Mutating a minibinder against a Salmonella type III secretion protein

A methionine on a loop of the target, a type III secretion protein from Salmonella, sat among hydrophobic side chains of the 63-residue starting minibinder. The site continued across neighboring loops and onto a helix. All structures and outcomes here were computed, not measured in a laboratory.

Target sequence: MPLSFSSLSLNTFDGSGSIDTYTLDMLDSIRNEARPADGGTGSTEIQVQLSDVLYQVCHRPDKGLFNVVPLCEPGLDRFSCQVREGNAKKLAKELNISWKIDLCNFQVESGSFACSEEYLTCPITMAIPTNGIFVKASSRSDVCHLFDKEAFFNVLSLELRHPLSQEPIRSDMIVRKSECYFNTERDCFTLR

Starting binder sequence: MRRELAEEIRRNLETKKFSRSQLERWLPSLSYIIERLEKQGREEDAEAFKENYYYVKRLLEKQ

Predicted structure:
Amino acid sequence: MPLSFSSLSLNTFDGSGSIDTYTLDMLDSIRNEARPADGGTGSTEIQVQLSDVLYQVCHRPDKGLFNVVPLCEPGLDRFSCQVREGNAKKLAKELNISWKIDLCNFQVESGSFACSEEYLTCPITMAIPTNGIFVKASSRSDVCHLFDKEAFFNVLSLELRHPLSQEPIRSDMIVRKSECYFNTERDCFTLR
Amino acid sequence: MRRELAEEIRRNLETKKFSRSQLERWLPSLSYIIERLEKQGREEDAEAFKENYYYVKRLLEKQ
């Protein structure tokens, strides 16, 4: 992949540990540029410029992960390199969360689950979602919560934490519709 | 954070019926949003969510 023609230059990178509206557009652009040319499972690699810093972004679609490495010039002091490494880790986390949300969201339809409509109501919007997403309460929990996709995006713009458990959000907490079922003994959604 | 979310929540609270269990589950979600908005100095945005929070609390007190 030629690096000079696969580069993106974006206006800002908010390293606050949150996702906001312009960050979501930026993440969308990066994902679109990192799309494999043949539509296959091969890795892709692009450069992203944020605030005069270049980052190498590698997308492994077969693993469902983005890796991000800062491109530090020779002679850059250790503290500046560490700051750039931290920003790269935040970007990777945001890319992976955003990608899982896009991959795992689904249209919520009446009767899709063995539950009453009470359990389909998003705890953020207080309505049944049009487009839903299952999010584990934590990486170690089998309990899943159904959210409206857009409301969940909005809450992540405040902080990258689960709105109910307040655990840090990780991309492996976002799971596909097919991985969950309504457990009538526990009155909640759980992993299969 | 989209400002329309607080109005969407208010509309849902005013037009739908909810169980005590649902209302109790939602207070932490609203409280979290309010806390984060206040910590970021976004007091006007937070006020709209506070109105929703107090509305839910009043509903719970009636049950």
């Amino acid at each position: 992949m030629p690096l000079s023609f696969s580069s993106l230059s974006l206006n800002t990178f908010d390293g606050s540990g949150s996702i906001d509206t312009y960050t979501l557009d930026m993440l969308d652009s990066i994902r679109n540029e990192a799309r494999p040319a043949d539509g296959g499972t091969g890795s892709t690699e692009i450069q992203v410029q944020l605030s005069d810093v270049l980052y190498q972004v590698c997308h492994r679609p077969d693993k469902g992960l983005f890796n991000v490495v800062p491109l530090c010039e020779p002679g850059l002091d250790r503290f500046s390199c560490q700051v750039r490494e931290g920003n790269a880790k935040k970007l990777a986390k945001e890319l992976n969360i955003s990608w899982k949300i896009d991959l795992c969201n689904f249209q919520v339809e009446s009767g899709s689950f063995a539950c009453s409509e009470e359990y389909l109501t998003c705890p953020i919007t207080m309505a049944i979602p049009t487009n839903g997403i299952f999010v584990k309460a934590s990486s170690r929990s089998d309990v899943c919560h159904l959210f409206d996709k857009e409301a969940f995006f909005n809450v992540l713009s405040l902080e990258l934490r689960h709105p109910l458990s307040q655990e840090p959000i990780r991309s492996d907490m976002i799971v596909r519709k097919s991985e969950c079922y309504f457990n009538t003994e526990r009155d909640c959604f759980t992993l299969r | 954070m989209r400002r329309e979310l607080a109005e969407e929540i208010r509309r849902n609270l005013e037009t739908k019926k909810f169980s005590r269990s649902q209302l109790e589950r939602w207070l932490p979600s609203l409280s979290y949003i309010i806390e984060r908005l206040e910590k970021q100095g976004r007091e006007e945005d937070a006020e709209a969510f506070k109105e929703n929070y107090y509305y839910v609390k009043r509903l719970l007190e009636k049950q």

That methionine was the target's Met126. Each round placed one binder mutation in the reference, meaning the best design so far, which was initially the starting sequence.

Round 1 changed arginine 2 to tyrosine, and the variant was predicted to bind more weakly than the reference. In the binder's opening loop, Arg2 had rested against the target's Asn154. Tyrosine kept that contact, hydrogen-bonded to the Asn154 backbone and reached target Leu158. However, the binder's Met1 left target Val155 and Leu158, and its Ser29 lost a hydrogen bond, which may have outweighed the gains.

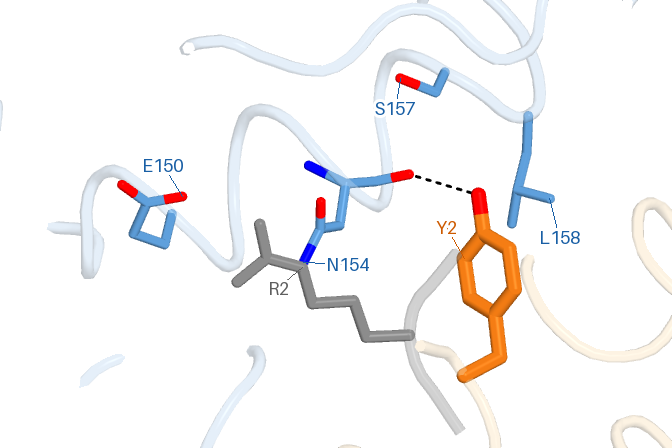
Arginine 2 (gray) to tyrosine (orange), with target Glu150, Asn154, Ser157 and Leu158 in blue. The close-ups each come from a single predicted structure, whose polar contacts are dashed; the discussion ignores those that don't recur across predictions.

Round 2 introduced isoleucine 34 to valine in the second helix, and predicted affinity fell sharply. Neither side chain touched the target steadily. Elsewhere, binder Arg42 gained a salt bridge to target Asp20, while binder Ser29 lost its hydrogen bond and Tyr32 left target Val155. These shifts did not clearly explain so large a loss; perhaps isoleucine supported the binder's own fold.

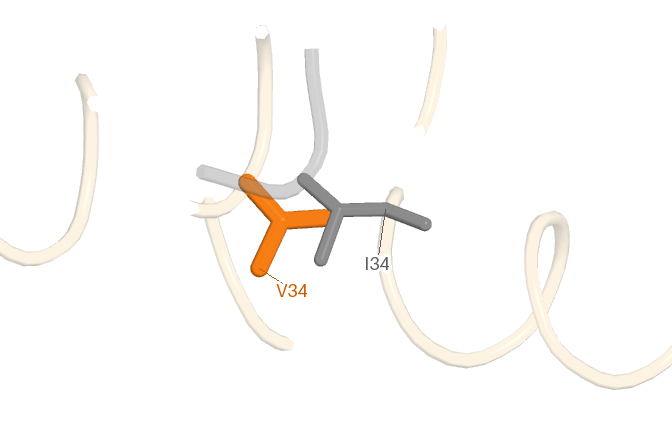
Isoleucine 34 to valine, with no target residue near enough to be drawn.

In round 3, serine 29 to leucine, also in the second helix, shifted predicted binding favorably. Serine had hydrogen-bonded to the backbone of target Pro123. Leucine instead nestled against the target's Pro123, Ile124, Pro163 and Leu164. Covering this nonpolar patch probably repaid both the lost bond and binder Tyr32's lost contact with target Val155. The variant became the reference.

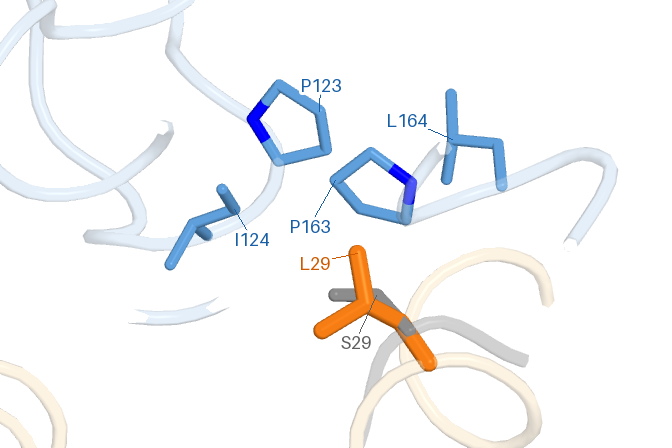
Serine 29 to leucine, with target Pro123, Ile124, Pro163 and Leu164.

Round 4 repeated arginine 2 to tyrosine, now alongside Leu29, and binding was expected to be neither stronger nor weaker. Arginine had only grazed target Asp20, Thr21 and Asn154. Tyrosine again bonded to the Asn154 backbone and lay against Asn154 and Leu158, while binder Ile33 lost Leu158. This time binder Met1 kept its contacts, possibly explaining the milder outcome. The reference retained arginine.

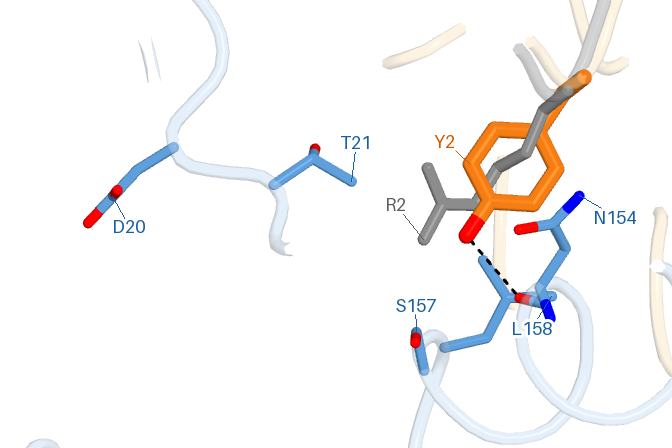
Arginine 2 to tyrosine, with target Asp20, Thr21, Asn154, Ser157 and Leu158.

Round 5 built the tyrosine 32 to arginine variant, which was predicted to be a much weaker binder. Both side chains met target Gln166 from the second helix, but with arginine, binder Leu29 lost target Pro163 and binder Ile33 lost target Leu158. A flexible, charged chain may have unsettled the hydrophobic packing beside it. Tyr32 stayed.

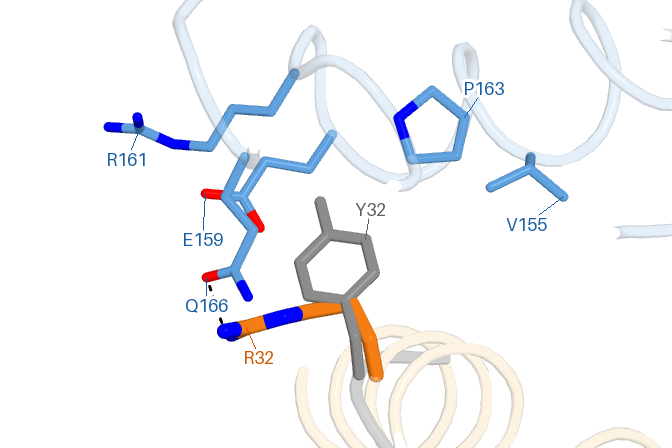
Tyrosine 32 to arginine, with target Val155, Glu159, Arg161, Pro163 and Gln166.

Round 6 changed arginine 2 to leucine, and variant and reference were predicted to bind about equally. Leucine replaced arginine's glancing contacts with packing against target Asn154 and Leu158. Extra contact so near the chain's end apparently counted for little, and the mutation was not kept.

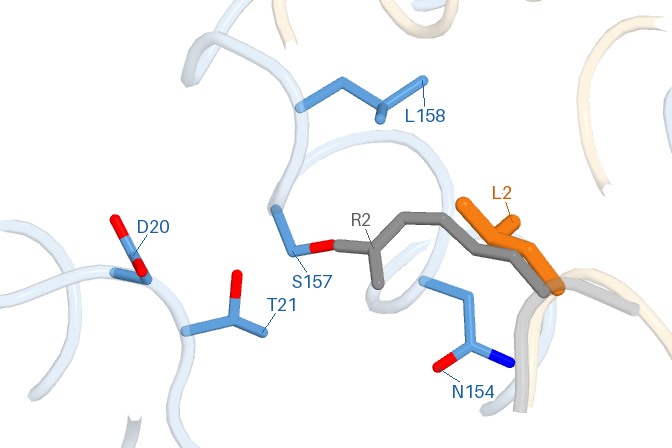
Arginine 2 to leucine, with target Asp20, Thr21, Asn154, Ser157 and Leu158.

Round 7 introduced arginine 36 to tyrosine in the second helix, and computed affinity was severely compromised. Arginine had lain against target Leu158 and formed a salt bridge with Glu159. Tyrosine touched target Leu158 and Leu160 and hydrogen-bonded to the Leu158 backbone, but a neutral ring could not replace the charge pair. That loss was the likely cause, and Arg36 remained.

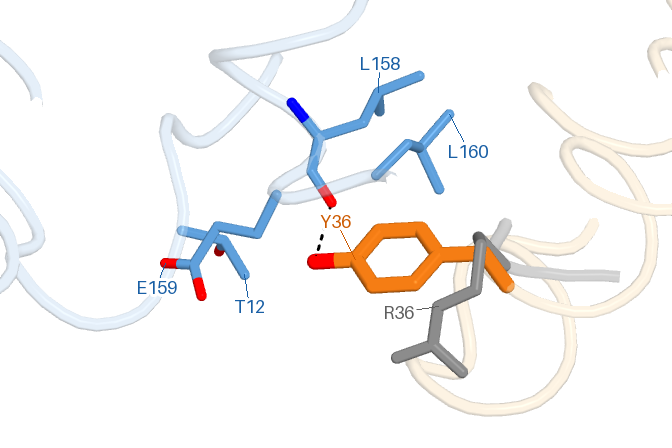
Arginine 36 to tyrosine, with target Thr12, Leu158, Glu159 and Leu160.

In round 8, glutamate 8 to aspartate shifted modelled binding unfavorably. From the first helix, glutamate had reached target Thr125, whereas aspartate, one carbon shorter, made no lasting contact. Since the charge was unchanged, the loss plausibly reflected shorter reach or aspartate's poorer fit in helices. The reference kept Glu8.

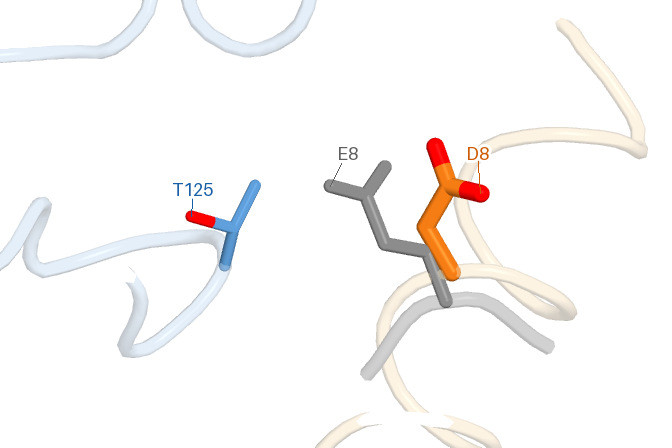
Glutamate 8 to aspartate, with target Thr125.

Round 9 tried arginine 42 to leucine, which was expected to weaken binding. From a binder loop, arginine had brushed target Asp20 and Leu158, and leucine held neither. Binder Leu5 gained contact with target Asn154, while binder Ile33 lost Leu158. Removing a positive charge near Asp20 may have mattered, although such faint contacts left the cause uncertain. The mutation was dropped.

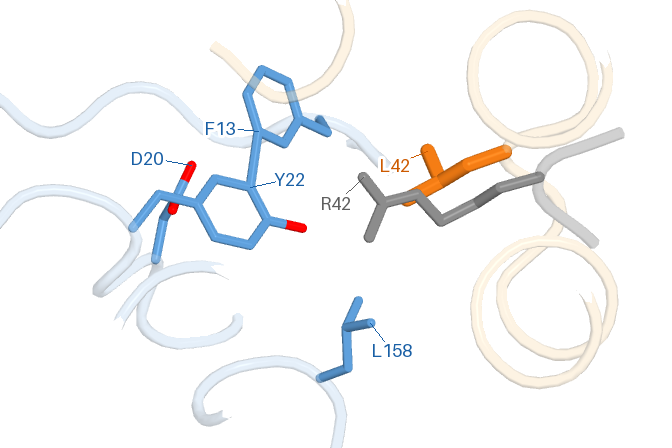
Arginine 42 to leucine, with target Phe13, Asp20, Tyr22 and Leu158.

Round 10 built the tryptophan 26 to glutamine variant, which was predicted to be the stronger binder. Tryptophan, in the second helix, had covered target Thr121, Pro123 and Met126. Glutamine kept the Met126 contact and hydrogen-bonded to the backbone of target Ile124. Binder Arg25 also settled against target Pro123 and Leu164, and binder Tyr32 regained target Val155. The slimmer, polar side chain may have satisfied an exposed backbone group while letting its neighbors fit better. This variant, carrying Leu29 and Gln26, became the reference.

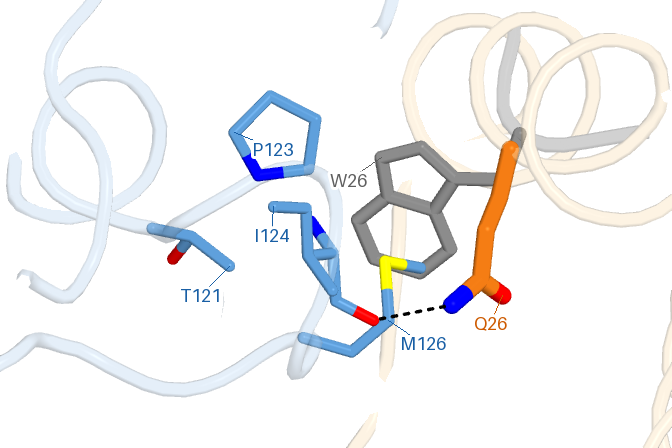
Tryptophan 26 to glutamine, with target Thr121, Pro123, Ile124 and Met126.

Round 11 changed asparagine 12 to serine, and the variant was predicted to bind much like the reference. Both residues, from the first helix, bonded to the backbone of target Thr125 and touched Met126, so either small polar group seemed sufficient. Binder Lys16 lost target Ala127 and binder Leu29 lost target Pro123, without evident cost. Asn12 was retained.

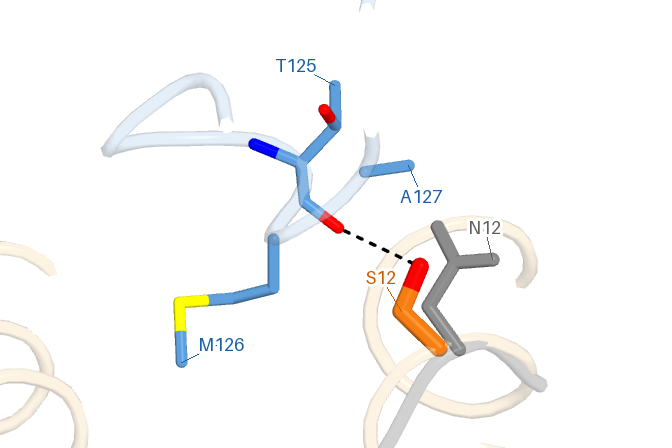
Asparagine 12 to serine, with target Thr125, Met126 and Ala127.

Round 12 introduced tyrosine 32 to leucine, and predicted affinity declined. Tyrosine had spanned target Val155 and Gln166, whereas leucine met Pro163 instead. Together with the arginine result, this suggested that neither length nor hydrophobicity alone could stand in for the broad aromatic side chain. The reference was unchanged.

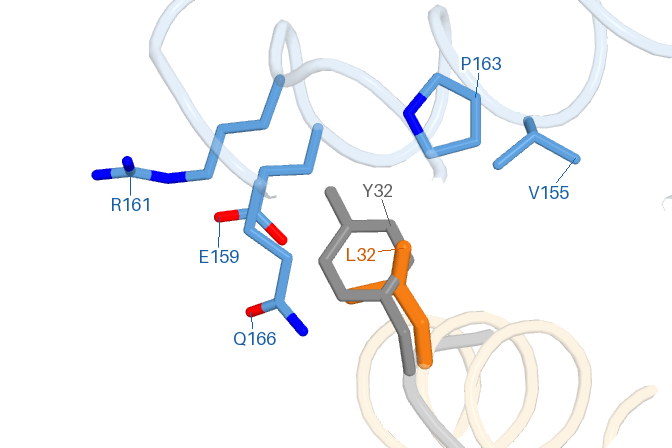
Tyrosine 32 to leucine, with target Val155, Glu159, Arg161, Pro163 and Gln166.

In round 13, leucine 5 to aspartate left computed binding about where it was. Leucine, in the first helix, had leaned on target Ile124, while aspartate merely skimmed target Asn154. The binder's Glu8, Ile9 and Lys16 lost target Thr125, Ile124 and Ala127, respectively, and its Gln26 gained a hydrogen bond to the target's Pro123 backbone. That bond may have compensated, but the contacts did not fully explain the tolerance. Leu5 stayed.

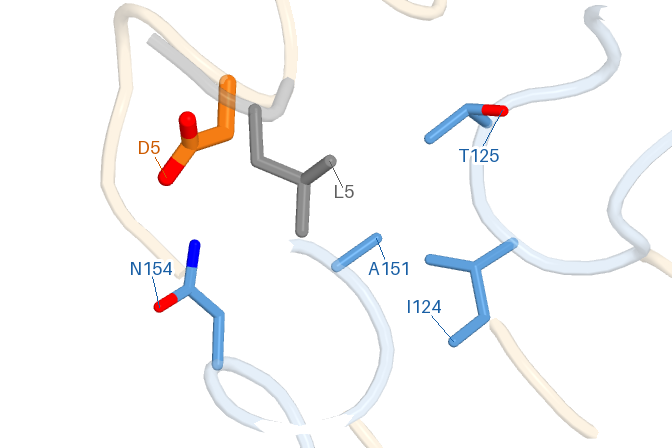
Leucine 5 to aspartate, with target Ile124, Thr125, Ala151 and Asn154.

Round 14 tried arginine 2 to asparagine, with no clear change expected in binding. In this reference, Arg2 touched target Asn154 and bonded to it through the backbone, whereas asparagine scarcely reached it. Those interactions therefore seemed dispensable, though the mutation was not carried forward.

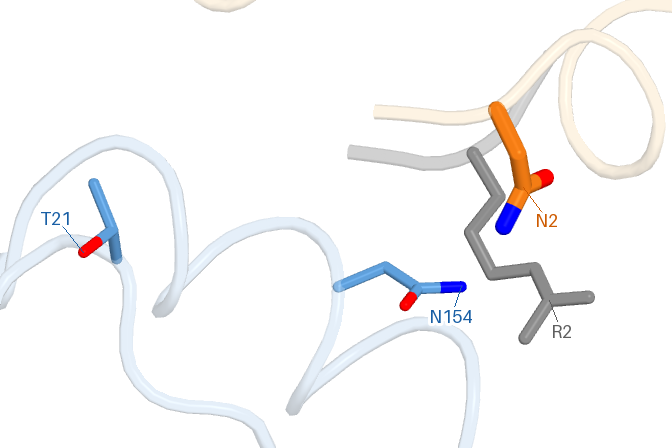
Arginine 2 to asparagine, with target Thr21 and Asn154.

Round 15 built the arginine 25 to glutamate variant, predicted to be neither the stronger nor the weaker binder. From the second helix, arginine had lain across target Pro123 and Leu164. Glutamate kept Leu164, and binder Gln26 gained a bond to the Pro123 backbone. The tolerated charge reversal suggested that this position touched the target mainly through its carbon chain. The reference kept Arg25.

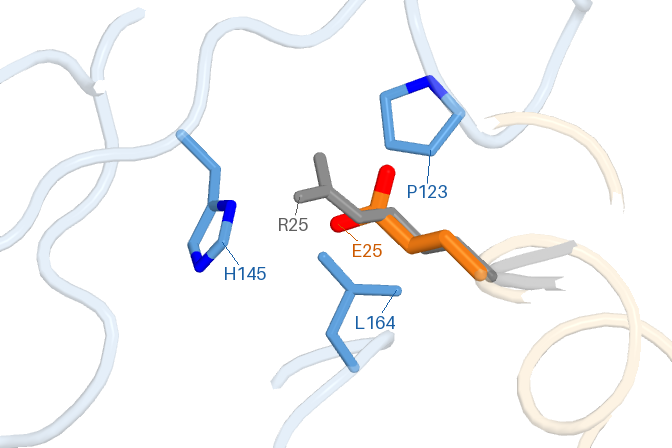
Arginine 25 to glutamate, with target Pro123, His145 and Leu164.

The best design overall came from round 10 and combined serine 29 to leucine with tryptophan 26 to glutamine. It was predicted to bind far better than the start, and its interface was modelled with confidence.

Final binder sequence: MRRELAEEIRRNLETKKFSRSQLERQLPLLSYIIERLEKQGREEDAEAFKENYYYVKRLLEKQ

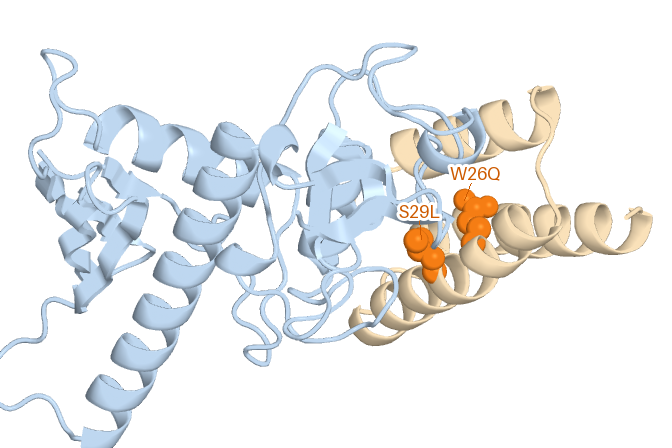
The final complex, with the target in pale blue, the binder in pale orange and the binder's Gln26 and Leu29 side chains as orange spheres.

Against this target, the predictions favored a second helix with a hydrophobic side chain at position 29 for the target's Pro123, Ile124, Pro163 and Leu164, and a slim hydrogen-bonding one at 26 for the Ile124 backbone. They also favored aromatic tyrosine at 32, positively charged arginine at 36 opposite target Glu159, and, on the first helix, glutamate at 8 to reach target Thr125. The binder's Leu13 and Phe18 against target Met126, and its Ile33 and Leu37 against target Leu158, supplied further packing but were never varied.

Positions 5, 12 and 25 tolerated the substitutions tried, as did position 2 once Leu29 was present. The predictions argued against giving up the salt bridge at 36 or the ring at 32, shortening Glu8, or assuming that Ile34 and Arg42 were free to change because they made little contact with the target.